Variants of a helical minibinder against a resolvase HTH domain-containing protein

Target, a resolvase HTH domain-containing protein from Enterobacterales (possibly one domain of it): MVSVLSQDVRRYASNGKAKGGNDDWRTPRRMFDNLNKEFSFTIDAAATRENRVCDRYFDIASDAFAQSWQGESLFCNPPYSQISKFLKKAHEPDTGVFVVPARTQSGYWLKLVWTNSYCHEIRFLHRNVRFVPPPGVAQAVIANRAPLPVAILVYRNTPRTAEHRITVCCADTLLPLTVVNRGGKGGRPTLYDAEQIDMVVQLYEKGSTIQAIAEATGIPRSTVGRITIRL

Starting binder, 88 residues: MSQADKLAEVIQKIKNAKSDNELDDLAQEQQDVYEAFLEEEFQLFLKEGGKSKKEFREVNKGRLNEFLEFLSELIIEVYQEIMEEEAK

Predicted structure:
Amino acid sequence: MVSVLSQDVRRYASNGKAKGGNDDWRTPRRMFDNLNKEFSFTIDAAATRENRVCDRYFDIASDAFAQSWQGESLFCNPPYSQISKFLKKAHEPDTGVFVVPARTQSGYWLKLVWTNSYCHEIRFLHRNVRFVPPPGVAQAVIANRAPLPVAILVYRNTPRTAEHRITVCCADTLLPLTVVNRGGKGGRPTLYDAEQIDMVVQLYEKGSTIQAIAEATGIPRSTVGRITIRL
Amino acid sequence: MSQADKLAEVIQKIKNAKSDNELDDLAQEQQDVYEAFLEEEFQLFLKEGGKSKKEFREVNKGRLNEFLEFLSELIIEVYQEIMEEEAK
Repeated sequence: MVSVLSQDVRRYASNGKAKGGNDDWRTPRRMFDNLNKEFSFTIDAAATRENRVCDRYFDIASDAFAQSWQGESLFCNPPYSQISKFLKKAHEPDTGVFVVPARTQSGYWLKLVWTNSYCHEIRFLHRNVRFVPPPGVAQAVIANRAPLPVAILVYRNTPRTAEHRITVCCADTLLPLTVVNRGGKGGRPTLYDAEQIDMVVQLYEKGSTIQAIAEATGIPRSTVGRITIRL
Repeated sequence: MSQADKLAEVIQKIKNAKSDNELDDLAQEQQDVYEAFLEEEFQLFLKEGGKSKKEFREVNKGRLNEFLEFLSELIIEVYQEIMEEEAK
């Protein structure tokens, strides 16, 4: 009955995995890169040395909650066992961008998203997302797992003065497809057509050039360029 | 009942959860129990000659990271099973 963290919590509650890493079910690198273009993140708040997407990071187990987040542009894909704890600190950074399950009925969504004045934006993805698997996971295992519904939450360190900005974005490019709620005054956003994005993505991933795609589809070359830079 | 025993019970319940709402409630419960478990373990660490919470975290960092990774994977796997069942 000696500890060693209570016999590694009764050896992972009787059926413990010898080693289970879920840090490799992280945000796809492409999604991070597209968010980083917008937010210029300074820290990854829930990472390990091996899976971090920023040079600066907080360790998953303990470091984030012992540190001030003030002054950061913070990216966070929190471990699902700790989401509430991370979101309770989401008001601290200058900007905090969180990738969470779109489980909108959950208690933490009501308290920390819907009724929280520091949450300025909610971006729903138009398709469920498969997160990056651990190295060595068989492709057949990956193919059999259900993709997850995802929302991107944007917090600021000041309370909003209007309702949340709510959008639906392309899961592959993060380009906005529609605005559900404008979240106060602002200019008309540039919106994208999901079918046009799909055509561009298909051709680009087969190796077509931007110019060839524009010629084949009739989509303006500048629009093709804006889409493909996110791929 | 120790917090480790409570945490083990919550983990068993998570493995058997059948609905989104049940899993949400259990995910919050395990987070609360985990914090209480850490506090109990920290008090034991102090009794055995440990000096600070910072030292406690650092000494146990690898084991705690592995445990939290297990919990996250478990919750994701159960959530995926629930979604797959509902899609049928």

The site consists mostly of target loops. Binder helix 1 lies against target V9, R10 and A13. Helix 2 reaches from target R103, past S81 to K85, to the N-terminal stretch around L5. Helix 3 runs from target L5 and Y12, past N22, D23 and P79 to S81, to the loop spanning R145 to P149.

All structures here are computed rather than measured, so every effect on binding is a prediction. Each variant is compared with the reference, the best design so far, which is initially the starting binder.

The first variant is E73N, on helix 3, where the glutamate rests against target N22. Predicted affinity for E73N: improved. The asparagine hydrogen-bonds to the backbone of target G20 and D23 and sits against G20, while binder Y34 gains a contact with target Q82. A short, neutral amide can both donate and accept hydrogen bonds, which probably suits the exposed backbone of this glycine-rich loop. E73N becomes part of the reference.

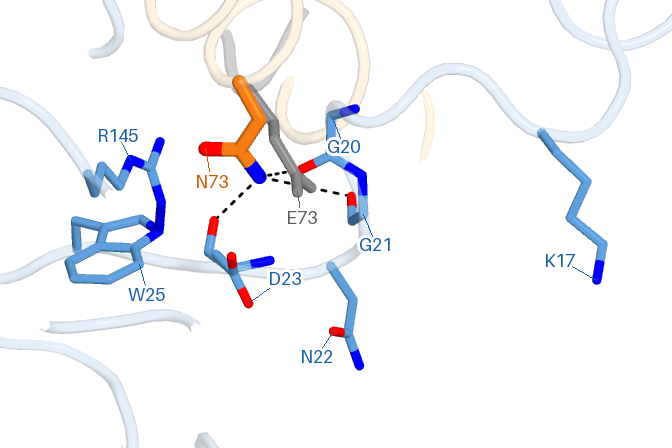
E73N beside target G20, N22 and D23, with the old side chain in gray, the new one in orange and target residues in blue. In every panel, a dashed line is a polar contact in that particular model; only those that persist from model to model count as bonds in the text.

E69S, a turn earlier on the same helix, replaces a glutamate that lies close to the like charge of target D24. Once E69S is introduced, the modeled interaction strengthens. The serine touches target N22 and hydrogen-bonds to the backbone of N22 and D23. Elsewhere, binder N73 bonds to target R145, and binder E81 forms a salt bridge with target K19. The likely benefit is relief of repulsion, together with a hydroxyl small enough to fit against the loop. E69S is carried forward.

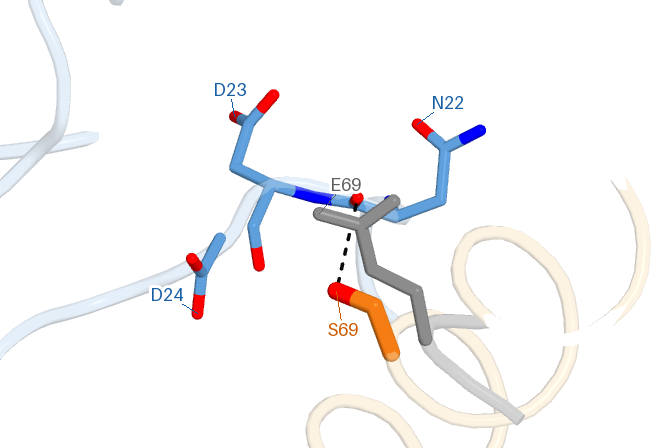
E69S with target N22, D23 and D24.

D20T alters a helix 2 aspartate that holds target R103 through a salt bridge and a hydrogen bond from its own backbone. With D20T in place, predicted binding stays about level. The threonine lies against target R103 and hydrogen-bonds to it. Binder N21 gains a bond to target Q105, while binder S69 and N73 lose some of theirs. The gains and losses may offset each other, and the salt bridge appears dispensable. The reference keeps D20.

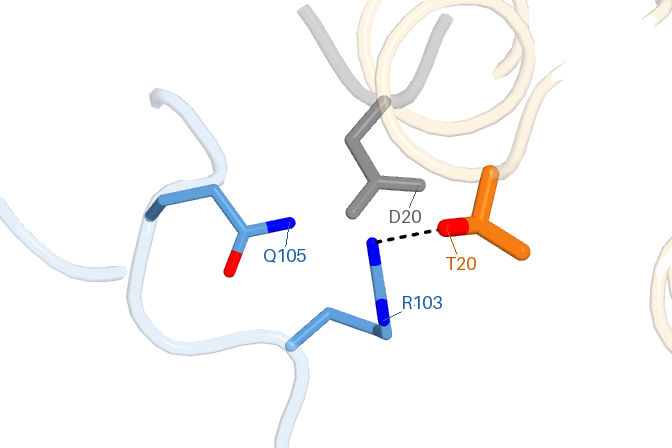
D20T with target R103 and Q105.

Q80F sits late in helix 3, where the glutamine contacts target A146 and L148 and hydrogen-bonds to the A146 backbone. The Q80F mutant looks like a large step backward in predicted binding. The phenylalanine touches the same target residues, but its ring cannot make the hydrogen bond. This suggests that the polar anchor supplies something nonpolar contact does not replace. The mutation is dropped.

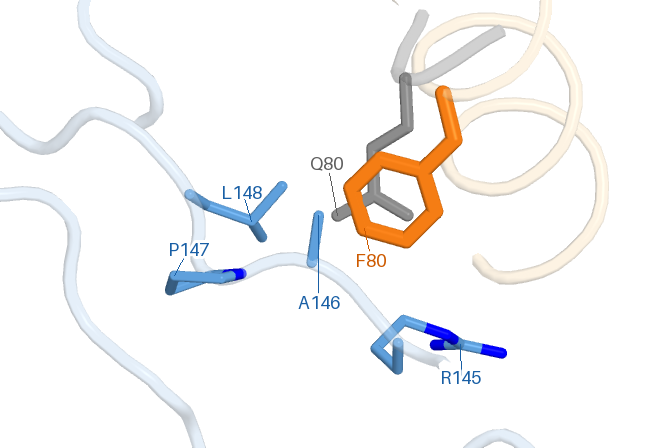
Q80F with target R145, A146, P147 and L148.

L64M changes a helix 3 leucine in contact with target L5 and A61. With L64M, computed binding holds roughly steady. The methionine keeps target L5 and exchanges A61 for I60, and a few contacts elsewhere slip away. Either hydrophobic side chain seems able to fill this space. Binder L64 stays.

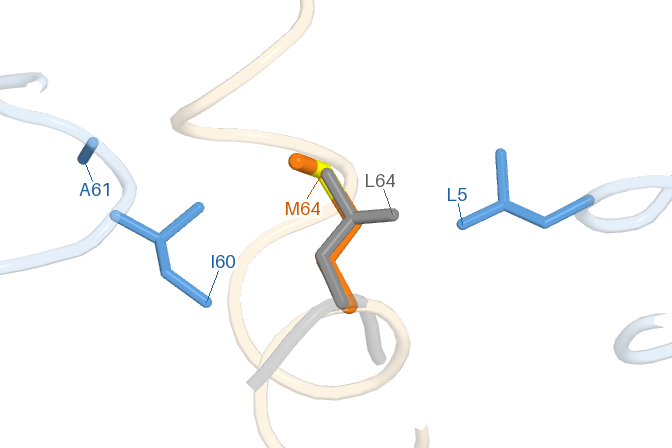
L64M with target L5, I60 and A61.

Q30Y replaces a helix 2 glutamine that leans on target S81 and hydrogen-bonds to its backbone. Predicted affinity for Q30Y: severely compromised. The binder can no longer be placed reliably on the target, so there are no new contacts to interpret. The rigid ring may be too bulky here, or unable to reproduce the glutamine's bond, but both ideas are conjecture. The reference retains Q30.

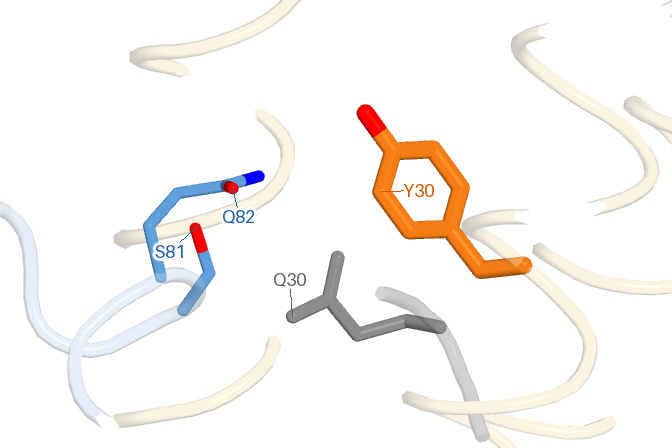
Q30Y with target S81 and Q82.

A8W puts a large aromatic residue on helix 1, where the alanine touches target R10 and A13. Once A8W is introduced, the predicted interaction persists at about the same strength. The tryptophan keeps both contacts and adds a hydrogen bond to target S14, while binder D24 loses its bond to target Q105. There seems to be room for bulk here, with no net reward for it. A8W is not kept.

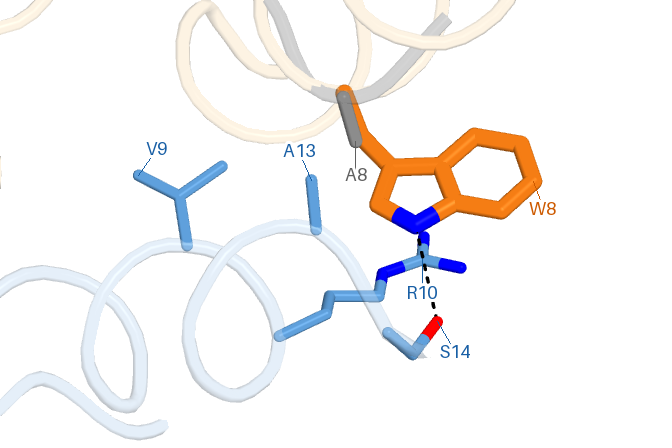
A8W with target V9, R10, A13 and S14.

L68T changes a helix 3 leucine that lies against target Q82. With L68T in place, predicted binding rises. The threonine contacts target P79 instead, and binder R57 shifts from target S62 to A61 and D63, forming a salt bridge with the latter. A smaller, partly polar side chain may sit more comfortably against this loop, although the benefit could also come through the distant salt bridge. The reference is now E73N+E69S+L68T.

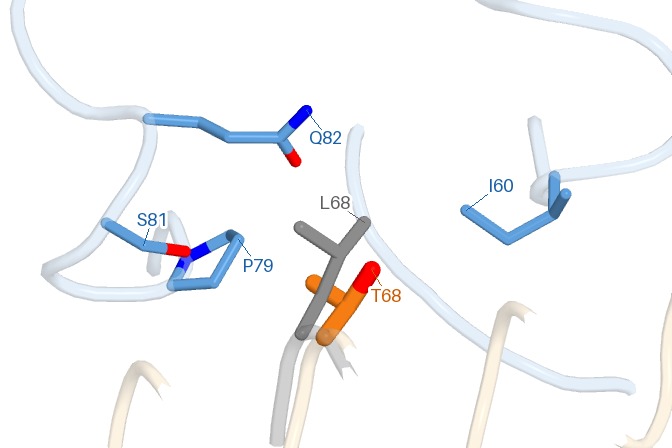
L68T with target I60, P79, S81 and Q82.

Q80F is next applied to this updated reference, in which the glutamine still touches target A146 and L148 and bonds to the A146 backbone. Honestly, the mutant looks like a step backward in the prediction, though a less drastic one than before. The ring now spreads across target A146, P147, L148 and P149. Even this broader contact falls short, which supports the inference that the hydrogen bond matters in both backgrounds. Binder Q80 remains.

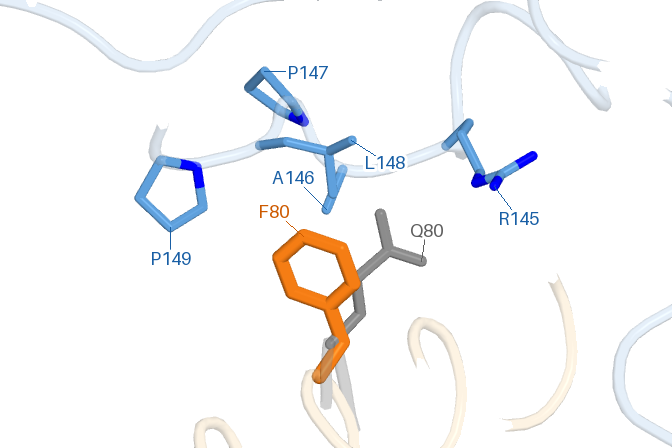
Q80F with the target segment from R145 to P149.

F70E swaps in an acid for a helix 3 phenylalanine nestled against target Y12, K17 and A18. With F70E, modeled binding weakens sharply. The glutamate keeps only target Y12 and forms no salt bridge with K17. The ring probably provides a broad nonpolar surface for the tyrosine, the alanine and the lysine's carbon chain, which a charged group cannot match. The variant is set aside.

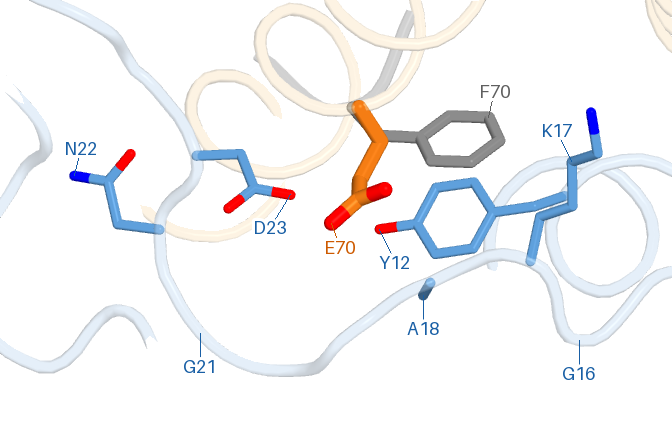
F70E with target Y12, K17, A18 and nearby loop residues.

Q30V returns to the helix 2 glutamine that contacts target S81 and bonds to its backbone. Predicted affinity for Q30V: greatly reduced. The valine only grazes target S81 and has no side-chain group for hydrogen bonding. New contacts from binder K15 and Q31 do not make up the difference. Since both a larger and a smaller residue fare badly, glutamine's reach and polar tip seem to matter together in these backgrounds. The reference is unchanged.

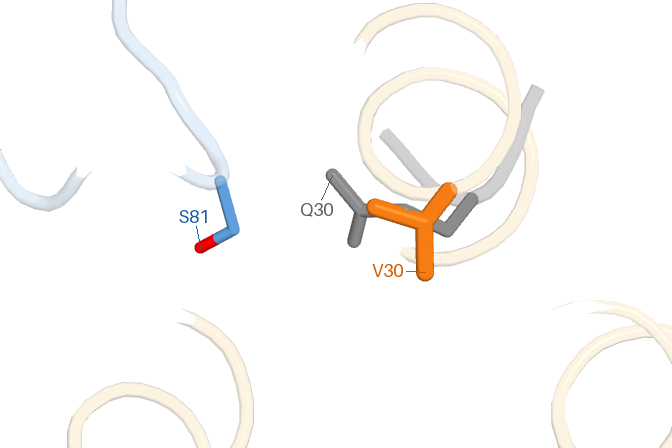
Q30V with target S81.

Q31A trims the neighboring binder glutamine, which rests on target Q82 and hydrogen-bonds to target S84. Once Q31A is introduced, the computed binding strength is essentially unaltered. The alanine gives up both interactions and makes only marginal contact with target S81. The contacts do not explain why this costs so little. The reference keeps Q31.

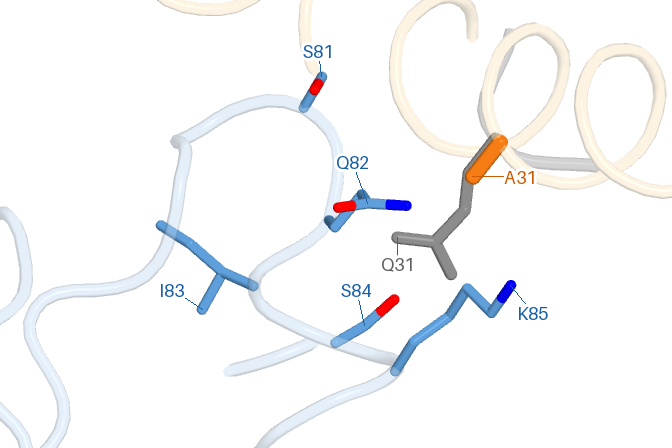
Q31A with the target segment from S81 to K85.

R63H changes a helix 3 arginine that touches target V4 and forms a salt bridge with target D8. With R63H in place, expected binding stays about where it was. The histidine still meets target V4 and now hydrogen-bonds to D8. A polar partner for that aspartate appears sufficient, even without arginine's full charge. R63H is not carried forward.

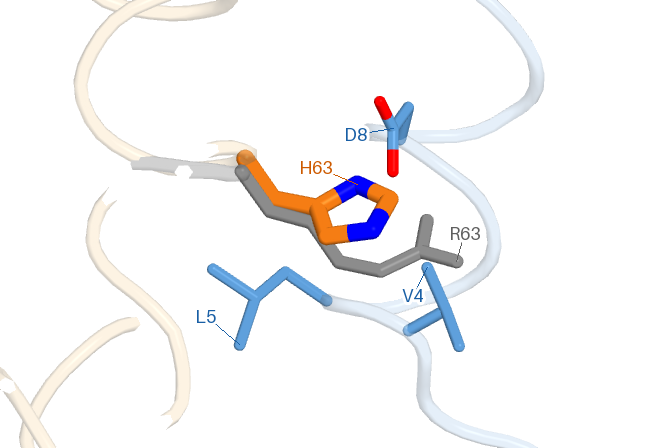
R63H with target V4, L5 and D8.

I75N places an amide where a helix 3 isoleucine presses against target Y80 and S81. The I75N mutant looks like a major setback for predicted binding. No dependable bound arrangement emerges, so the explanation rests on the old contacts alone. Asparagine is probably a poor substitute for a branched hydrocarbon against the target tyrosine, and burying it without a bonding partner would be costly. Binder I75 is retained.

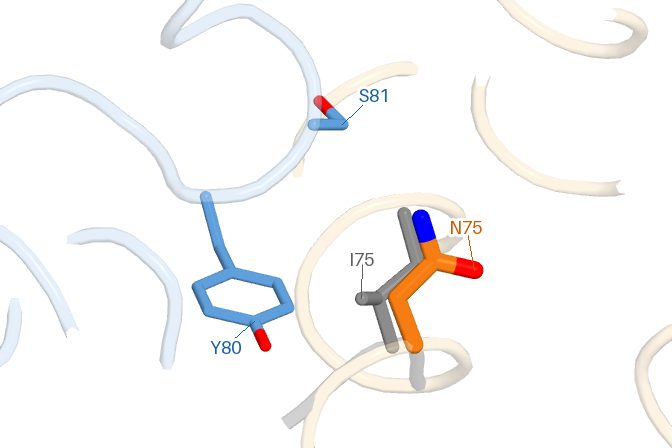
I75N with target Y80 and S81.

L71P puts a proline within helix 3, in place of a leucine that contacts target S81. With L71P, predicted binding improves greatly. The proline still sits against target S81. Binder R63 and F67 gain contact with target L5, and binder N21 bonds to target Q105, while binder Q30 loses its hold on target S81 and binder R63 leaves target V4. Proline usually disrupts or bends a helix, and a bend or a more compact side chain might seat this one better, but the contacts do not clearly account for so large a gain. L71P joins the reference.

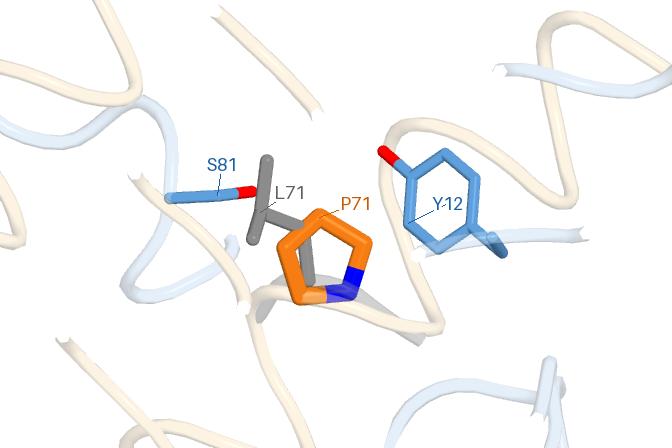
L71P with target Y12 and S81.

Y79D replaces a helix 3 tyrosine that lies against target Y80 and R103. Predicted affinity for Y79D: compromised. The aspartate forms a salt bridge with target R103 but no longer reaches Y80, and binder D5 and A8 lose their contacts with target R10. Aromatic packing appears to be worth more here than an added charge pair, perhaps because binder D20 and D24 already pair with target R103. The reference keeps Y79.

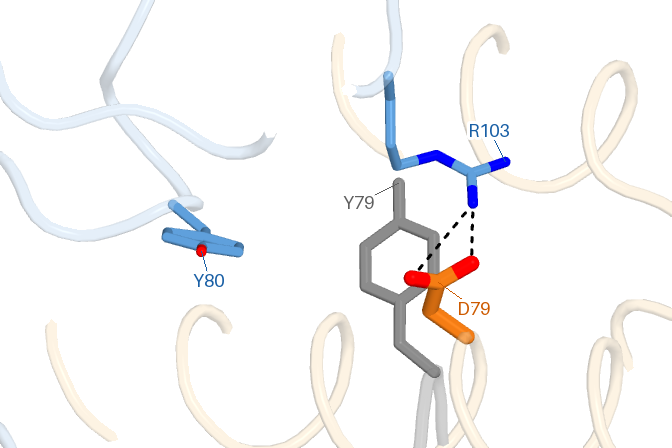
Y79D with target Y80 and R103.

The best design overall is E69S+L68T+L71P+N at position 73, that is, E69S+L68T+L71P+E73N. It is predicted to bind far better than the starting binder, and its interface is modeled with confidence.

Final binder: MSQADKLAEVIQKIKNAKSDNELDDLAQEQQDVYEAFLEEEFQLFLKEGGKSKKEFREVNKGRLNEFTSFPSNLIIEVYQEIMEEEAK

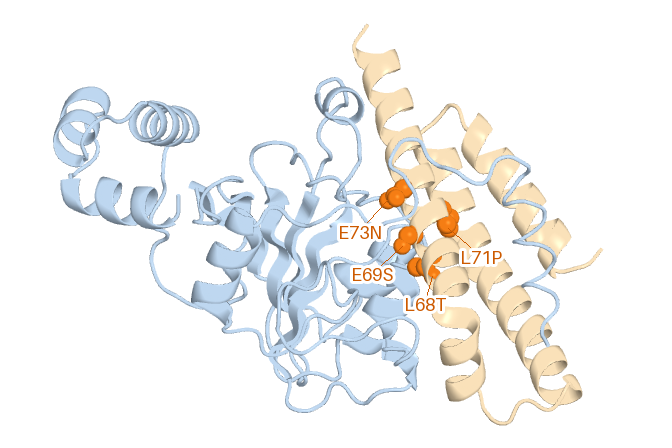
The whole final complex, with the target in pale blue, the binder in pale orange and the side chains that differ from the start as orange spheres.

The predictions favor a binder whose helix 3 fits closely against the target's loops. Opposite target G20 to D24, they prefer short, neutral hydrogen-bonding residues, binder S69 and N73, over glutamates. Opposite target P79 to Q82, they prefer the compact binder T68 and especially P71 over leucines, though the proline's benefit may be specific to this geometry. Nonpolar and aromatic contact is favored at binder F70, against target Y12, K17 and A18, and at binder I75 and Y79, against target Y80. Binder position 80 does best with an amide that reaches the backbone of target A146. Glutamine is also strongly preferred at binder position 30 before L71P, but its contact disappears afterward, so its role in the final design is untested.

Binder positions 8, 20, 31, 63 and 64 each tolerate the one substitution tried, with no predicted gain. The changes the predictions disfavor are acids facing the target's acidic loop, acidic or small polar replacements for binder F70, I75 and Y79, and aromatic or nonpolar side chains in place of the glutamines that bond to the target's backbone.